Q: The target is a hemerythrin-like domain-containing protein from Actinomycetota: MSLVQWSDDLKTGVCGVDCQHKALIRMLSGLYSIAEKSQDREVVSEAASLLADFVVEHFQCEEKTMRDIVYPAYESHKKQHDEFACKVAEIVQHFDESGDNGSLTTSVQSYMVPWLIEHFTKTDKEMAGFIAGGPSGKAA

The starting nanobody, numbered sequentially, is: DVQLVESGGGLVQPGGSLRLSCAASESGVRIHVVAWYRQGPGEQRELVAVIFDEEFLFYADSVKGRFTISRDNAKNMVYLLMSNLRPEDTAVYYCNRGTKGPWGQGTQVTVSS

A model of the two together, with the target as the first chain:
Amino acid sequence: MSLVQWSDDLKTGVCGVDCQHKALIRMLSGLYSIAEKSQDREVVSEAASLLADFVVEHFQCEEKTMRDIVYPAYESHKKQHDEFACKVAEIVQHFDESGDNGSLTTSVQSYMVPWLIEHFTKTDKEMAGFIAGGPSGKAA
Amino acid sequence: DVQLVESGGGLVQPGGSLRLSCAASESGVRIHVVAWYRQGPGEQRELVAVIFDEEFLFYADSVKGRFTISRDNAKNMVYLLMSNLRPEDTAVYYCNRGTKGPWGQGTQVTVSS
Repeated sequence: MSLVQWSDDLKTGVCGVDCQHKALIRMLSGLYSIAEKSQDREVVSEAASLLADFVVEHFQCEEKTMRDIVYPAYESHKKQHDEFACKVAEIVQHFDESGDNGSLTTSVQSYMVPWLIEHFTKTDKEMAGFIAGGPSGKAA
Repeated sequence: DVQLVESGGGLVQPGGSLRLSCAASESGVRIHVVAWYRQGPGEQRELVAVIFDEEFLFYADSVKGRFTISRDNAKNMVYLLMSNLRPEDTAVYYCNRGTKGPWGQGTQVTVSS
């Protein structure tokens, strides 16, 4: 059973953002699959570490874009990023301490996936709408 | 944590091919989940490809269809086969295990006519 798959409903319309969102979804599925099947703690830890690194990298790219365009909701958007990145780091650290695959897969399925879907479809689409309209706006 | 060492870079003409290699700096350490990144002059480091296992691979859209990541478990090596290279692929390429280890020196790929 697939954990999550990319769909066009998730598109923001900003190619760079959509490309990284696809990567995040693929990485979540990869981590979940490895954690479900691997008895090798180091393999799971490596996958979790890679996901955590990419989350930070992705958020930094979005935050740079928001600063460059003087995005009005930058601070509230970044606050969501900081909260999620902190939680992901805690989840990864907990796995490194416990080796508990079940706890990790639960965190991915019940926390990370729903959070990212909501963030992509609401908060990031608001940012994408601002980018598309620009400061002068093209909308009606 | 074990450092990974990149090799196989070089100067190549547009349309050419190179195979990069990624190895652990220490014997006895098995390489599993590996990402390739690249960093062009003055640019941020960019994710290029990831191998989770034989069934889960990721490629950035900019390289999909041209680059292939693979693993040889017997040699404990990960490879990045780059085909149909373009000038914009010019960068230092790094392989890494995410946040668990230091970055290596990388291997330079230069695509120039």

A: All structures and binding outcomes here are predicted, not measured.

Q: The first round mutates binder Gly98 to Thr and Lys100 to Gln in CDR3. Glycine grazes the target; lysine contacts target Ser45, Ser49 and Asp96. Does the variant hold on more tightly?

A: The predictions say yes, making it the baseline. Thr98 hydrogen-bonds to target Asp53 and Gln100 rests against it, probably anchoring the loop.

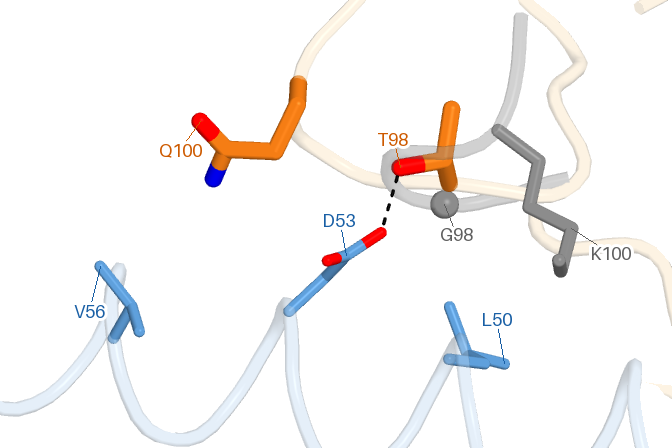
Gly98 to Thr and Lys100 to Gln, old side chains gray and new orange, with target Leu50, Asp53 and Val56 in blue. Throughout, dashed lines are the polar contacts of just the one model drawn; some don't hold up in repeat predictions, and the text doesn't count them.

Q: Do Arg30 to Ser and Thr98 to Val improve or worsen binding? Arginine brushes target Glu46; threonine bonds to target Asp53.

A: They worsen predicted binding, so the baseline stands. Ser30 has no steady partner, and Val98 meets target Leu50. Losing the hydroxyl that held target Asp53 may loosen CDR3.

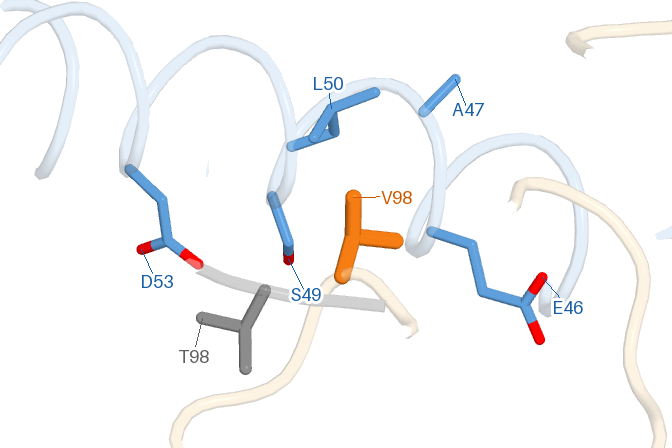
Thr98 to Val, with target Leu50 and Asp53.

Q: Do Phe56 to Leu, Leu57 to Asp, Phe58 to Leu and Thr99 to Leu improve complementarity? The first three line the target helix from Ala23 to Ser33; threonine contacts target Asp53, Phe54 and Glu57.

A: No, modelled binding is far worse, and none is kept. Leu99 retains those partners, but Asp57 loses a backbone bond to target Arg26. The leucines at 56 and 58 probably cover the helix less well than rings.

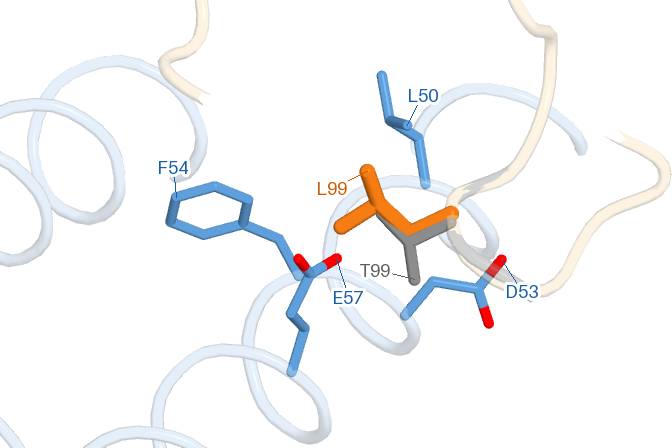
Thr99 to Leu, with target Asp53, Phe54 and Glu57.

Q: His32 to Lys, Thr98 to Arg, Thr99 to Leu and Gln100 to Arg: good idea or bad? Histidine touches target Val43 and Glu46; the others contact target Asp53.

A: Good idea: predicted affinity rises, and all four enter the baseline. Lys32 forms salt bridges with target Asp40 and Glu42, and Arg98 with target Asp53. Leu99 keeps threonine's partners, while Arg100 hardly engages. Positive charge plausibly suits this acidic surface, though no mutation is isolated.

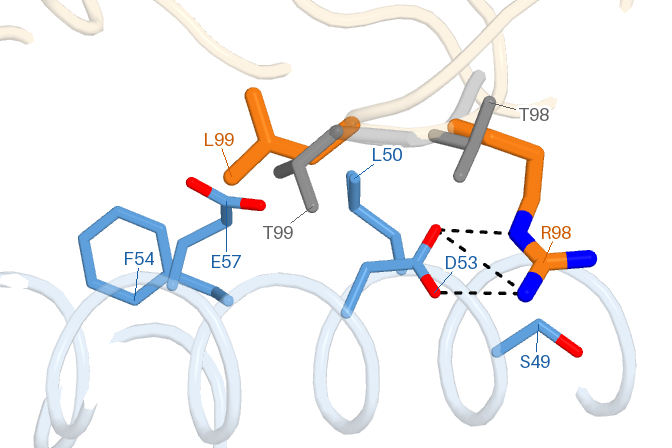
Thr98 to Arg and Thr99 to Leu, with target Ser49, Asp53 and Phe54.

Q: Is binding impaired by Phe58 to Leu and Tyr59 to Arg? Both originals contact target Arg26, tyrosine through its backbone.

A: Yes, severely in the prediction, so both are dropped. Leu58 only skims target Arg26, and Arg59 has no stable contact. A lost ring and nearby like charges could both contribute.

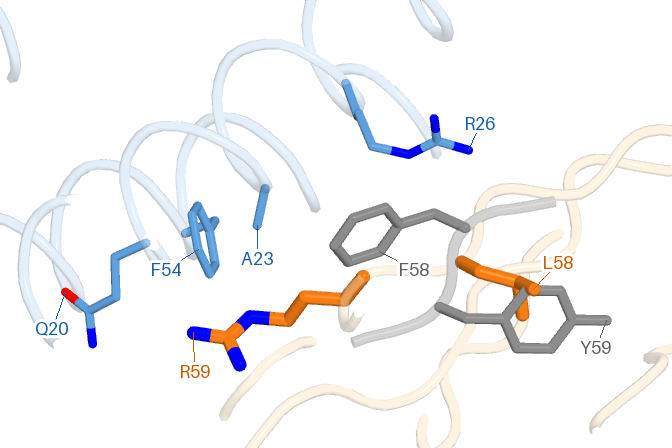
Phe58 to Leu and Tyr59 to Arg, with target Ala23 and Arg26.

Q: Do Ala35 to Asp and Leu99 to Met tighten the grip? Alanine grazes target Leu50; leucine lies against target Asp53, Phe54 and Glu57.

A: Seemingly not; the modelled grip loosens greatly, and neither stays. Met99 loses those contacts, while Asp35 puts a charge beside hydrophobic target Leu50, where shedding water is probably costly.

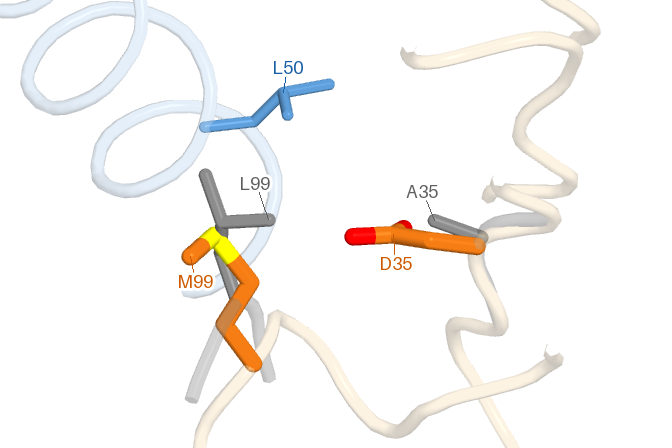
Ala35 to Asp and Leu99 to Met, with target Leu50.

Q: Do Val50 to Phe and Phe56 to His help or hurt? Valine scarcely reaches target Met27 and Leu50; phenylalanine covers target Gly30.

A: They help predicted binding and join the baseline. Phe50 presses against target Arg26 and Met27. His56 contacts target Gly30 and Ile34 and hydrogen-bonds to target Ser33. Fuller packing and the added bond may share the credit.

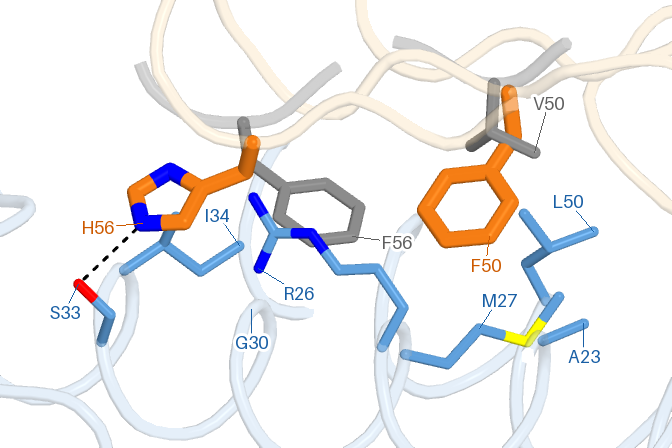
Val50 to Phe and Phe56 to His, with target Arg26, Met27 and Ser33.

Q: Do His56 to Phe and Phe58 to Met improve the fit? Histidine bonds to target Ser33; phenylalanine spans target Lys22, Ala23 and Arg26.

A: No, computed binding worsens, and the baseline stands. Phe56 cannot make that hydrogen bond and Met58 misses target Lys22, either of which might matter.

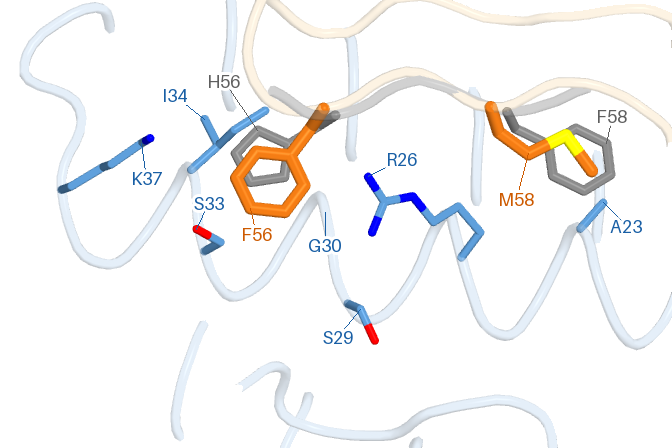
His56 to Phe and Phe58 to Met, with target Ala23, Arg26 and Ser33.

Q: Leu57 to Ala, Phe58 to Trp, Arg97 to Lys and Leu99 to Gly: good or bad for binding? The first two contact target Arg26, arginine pairs with target Glu46, and Leu99 touches target Asp53 and Phe54.

A: Neither, really. Predicted binding holds steady, and the baseline stays. Ala57 and Gly99 keep their backbone bonds, Lys97 the salt bridge and Trp58 a ring against target Arg26, which apparently suffices.

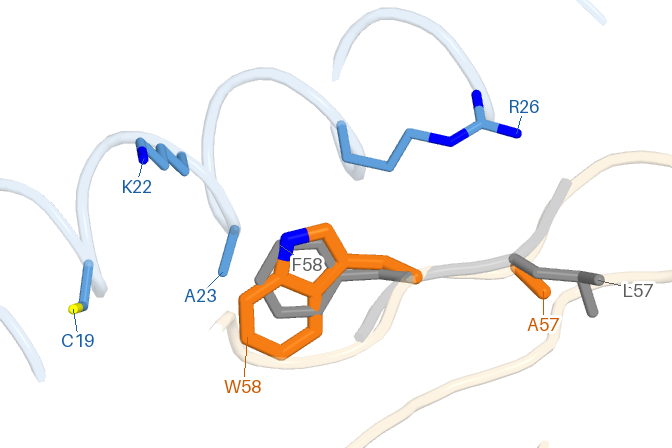
Leu57 to Ala and Phe58 to Trp, with target Ala23 and Arg26.

Q: Is binding impaired by Phe50 to His and Arg97 to Lys? Phenylalanine meets target Arg26 and Met27; arginine pairs with target Glu46.

A: No, it is predicted to be preserved, though neither is adopted. His50 still touches target Met27 and Lys97 keeps the pairing, so similar shape and charge seem enough.

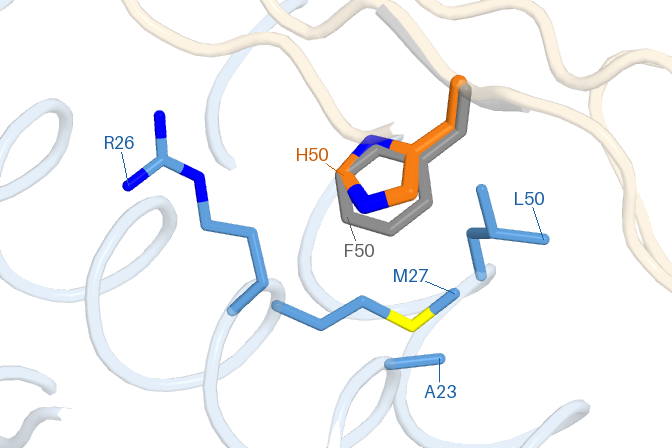
Phe50 to His, with target Arg26 and Met27.

Q: Is the hold tighter with His56 to Phe, Phe58 to Tyr, Leu99 to Ile and Arg100 to Ser? The first two touch target Ser33 and Arg26 respectively; the others adjoin target Asp53.

A: Seemingly not; the modelled grip is similar, leaving the baseline unchanged. Tyr58 and Ile99 preserve most packing, and Ser100 hydrogen-bonds to target Asp53, perhaps offsetting histidine's lost bond.

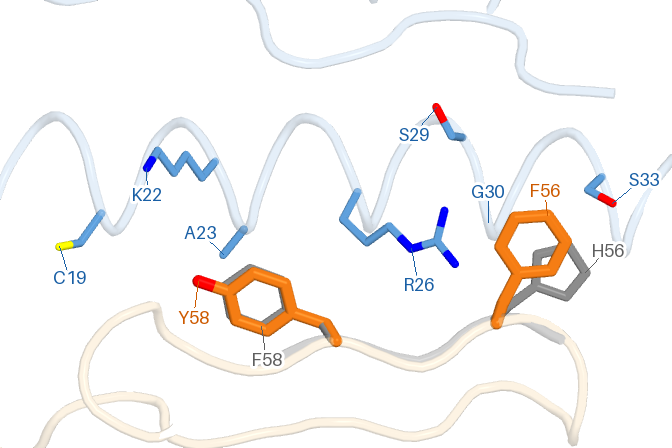
His56 to Phe and Phe58 to Tyr, with target Arg26 and Ser33.

Q: Do Phe50 to Gln and Arg100 to Lys improve or worsen binding? The ring rests on target Arg26 and Met27; arginine grazes target Asp53.

A: They worsen predicted binding sharply and are discarded. No reliable pose emerges, so contacts cannot explain it, though losing the ring is a plausible cause.

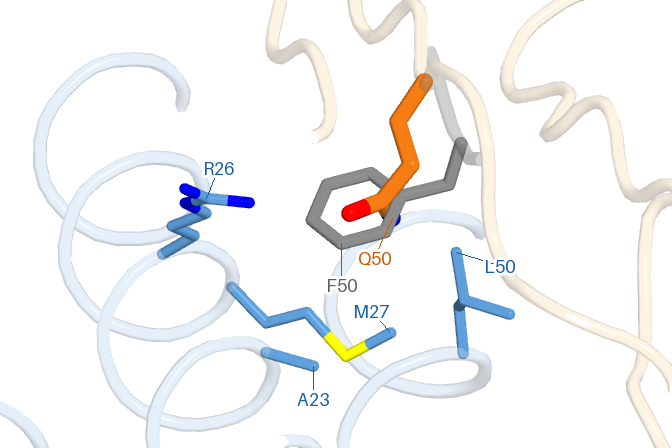
Phe50 to Gln, with target Arg26 and Met27.

Q: Do Val33 to Ile, Leu57 to Met, Arg98 to Leu and Leu99 to Ile improve complementarity? Their current partners include target Val43, Arg26, Ser49 and Asp53, respectively.

A: No, computed binding worsens, so none stays. Ile33 loses target Val43, but contacts otherwise change little and explain little. Removing positive charge near target acids may contribute.

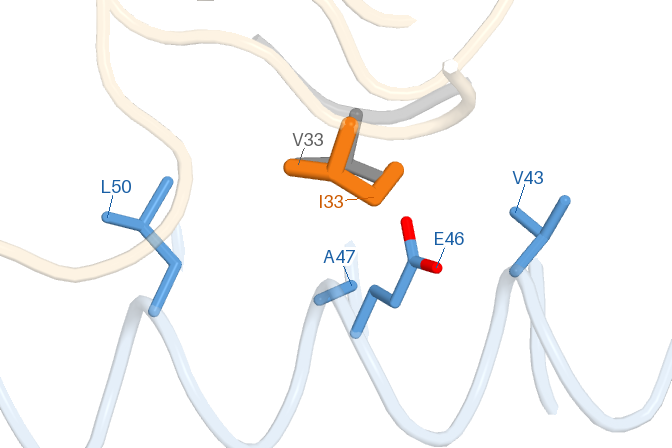
Val33 to Ile, with target Val43, Glu46 and Ala47.

Q: Phe52 to Tyr, Glu55 to Asp, Arg97 to Ser and Arg98 to Tyr: good idea or bad? Phenylalanine touches target Met27, Gly30 and Ala47; the others contact target Arg26, Glu46 and Ser49, respectively.

A: Bad idea: predicted binding drops, and the baseline stands. Tyr52 bonds to target Met27's backbone and Tyr98 adds packing. Losing the salt bridge at binder position 97 and backbone bonds at 55 and 99 probably outweighs that.

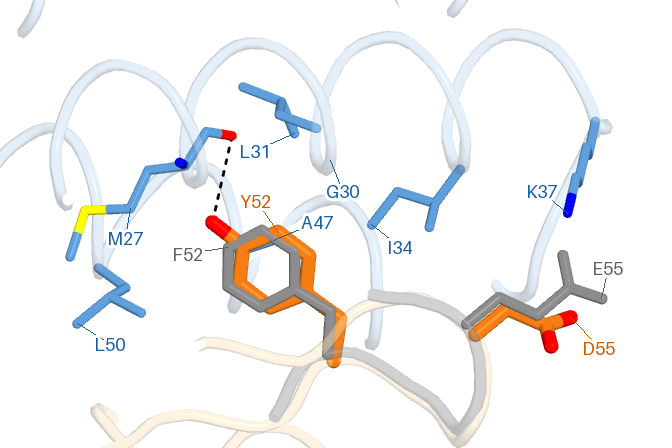
Phe52 to Tyr and Glu55 to Asp, with target Met27, Gly30 and Lys37.

Q: Is binding impaired by His56 to Trp and Phe58 to Ile? Histidine contacts target Gly30, Ser33 and Ile34; phenylalanine spans target Lys22, Ala23 and Arg26.

A: Yes, heavily in the model, so neither is kept. Trp56 still bonds to target Ser33, but Ile58 reaches only target Arg26, again suggesting that position 58 needs a ring.

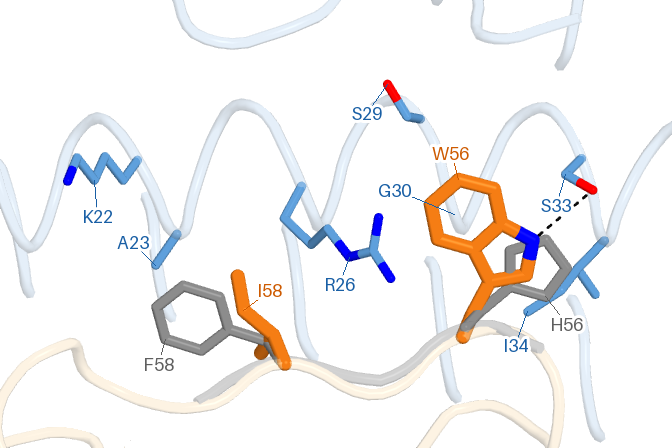
His56 to Trp and Phe58 to Ile, with target Arg26 and Ser33.

Q: Do Val33 to Tyr and His56 to Ser strengthen the hold? Valine's backbone bonds to target Glu46, and histidine to target Ser33.

A: Seemingly not; the predicted hold is far weaker, and both are dropped. Tyr33 reaches target Ile34 but loses the backbone bond, while Ser56 hardly makes contact. One may be too bulky, the other too small.

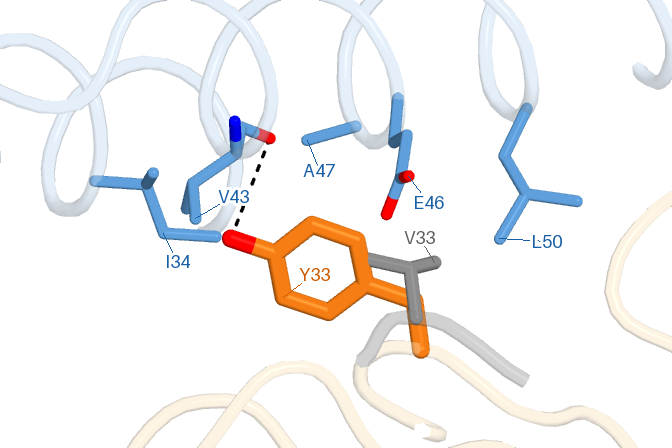
Val33 to Tyr, with target Ile34, Val43 and Glu46.

Q: Do Glu55 to Tyr, His56 to Leu, Leu57 to Phe and Arg100 to Asn help or hurt? Backbones at 55 and 57 bond to target Arg26, histidine bonds to target Ser33, and arginine brushes target Asp53.

A: They hurt modelled binding, so the baseline stays. Phe57 and Asn100 behave like their predecessors, but Tyr55 and Leu56 lose their hydrogen bonds, a likely cost.

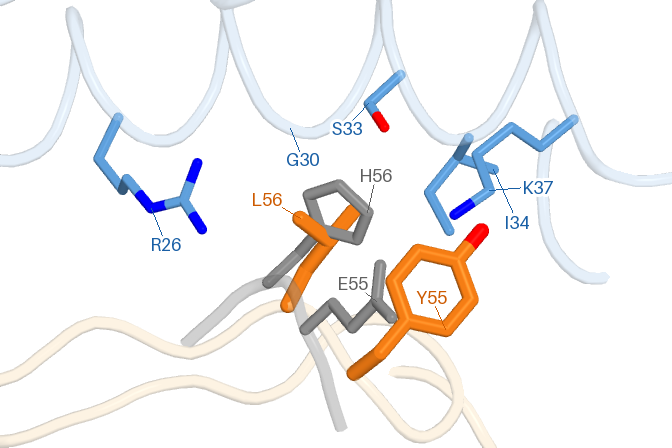
Glu55 to Tyr and His56 to Leu, with target Arg26, Ser33 and Ile34.

Q: Is the fit better with binder Lys32 to Arg, Phe52 to Asp, Asp53 to Pro and Glu55 to Ile? Lysine pairs with target Asp40 and Glu42, phenylalanine covers target Met27, Gly30 and Ala47, aspartate grazes target Ile34, and glutamate's backbone holds target Arg26.

A: No, predicted binding is far worse, and none is kept. Pro53 meets target Val43, but Arg32 loses the salt bridges and Ile55 disengages. Asp52 touches only target Ile34, its charge probably ill-suited to that nonpolar patch.

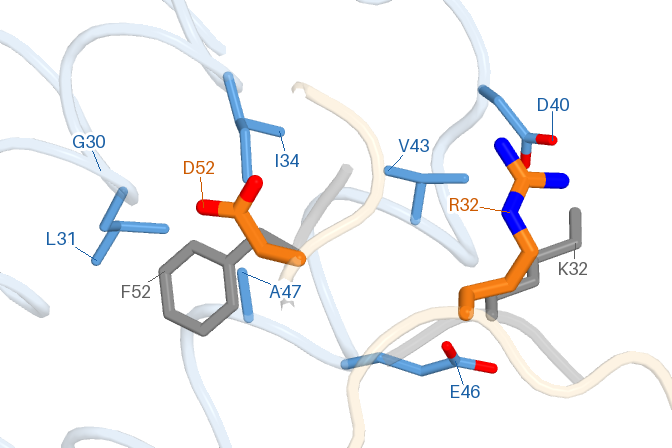
Lys32 to Arg and Phe52 to Asp, with target Ile34, Asp40 and Val43.

Q: Which design is best overall?

A: The baseline from round seven, predicted to bind far better than the start, with a confidently modelled interface. It carries Lys32, Phe50, His56, Arg98, Leu99 and Arg100: DVQLVESGGGLVQPGGSLRLSCAASESGVRIKVVAWYRQGPGEQRELVAFIFDEEHLFYADSVKGRFTISRDNAKNMVYLLMSNLRPEDTAVYYCNRRLRGPWGQGTQVTVSS

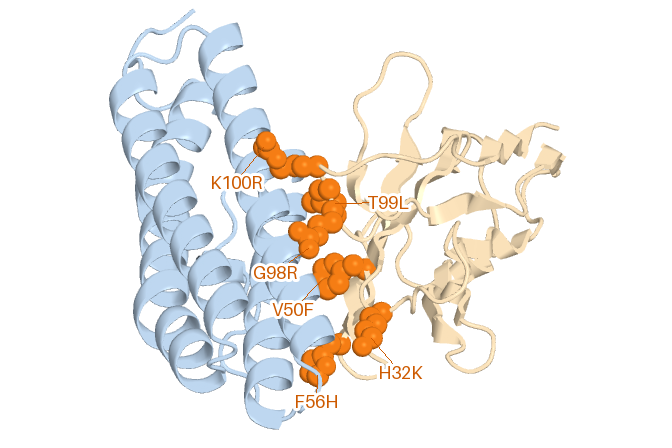
The final complex, target pale blue and binder pale orange, with mutated side chains as orange spheres.

Q: What does this target want from a binder?

A: The predictions favor rings at binder positions 50, 52, 56 and 58, against the target helix running from Lys22 to Ile34. Position 58 is clearest: variants with Trp or Tyr hold steady, while all with Leu, Ile or Met fall back. Histidine at 56 adds a hydrogen bond to its packing.

They also favor positive charge at binder positions 32, 97 and 98, facing the target's acidic stretch, and a compact valine at 33. Backbone bonds from binder positions 33, 55, 57 and 99 support the interface, with 57 and 99 tolerating smaller side chains.

They disfavor stripping away the CDR2 rings, adding bulk at 33, or placing aspartate at 35 or 52 beside hydrophobic target residues. Because the mutations come in groups, each of these preferences remains an inference.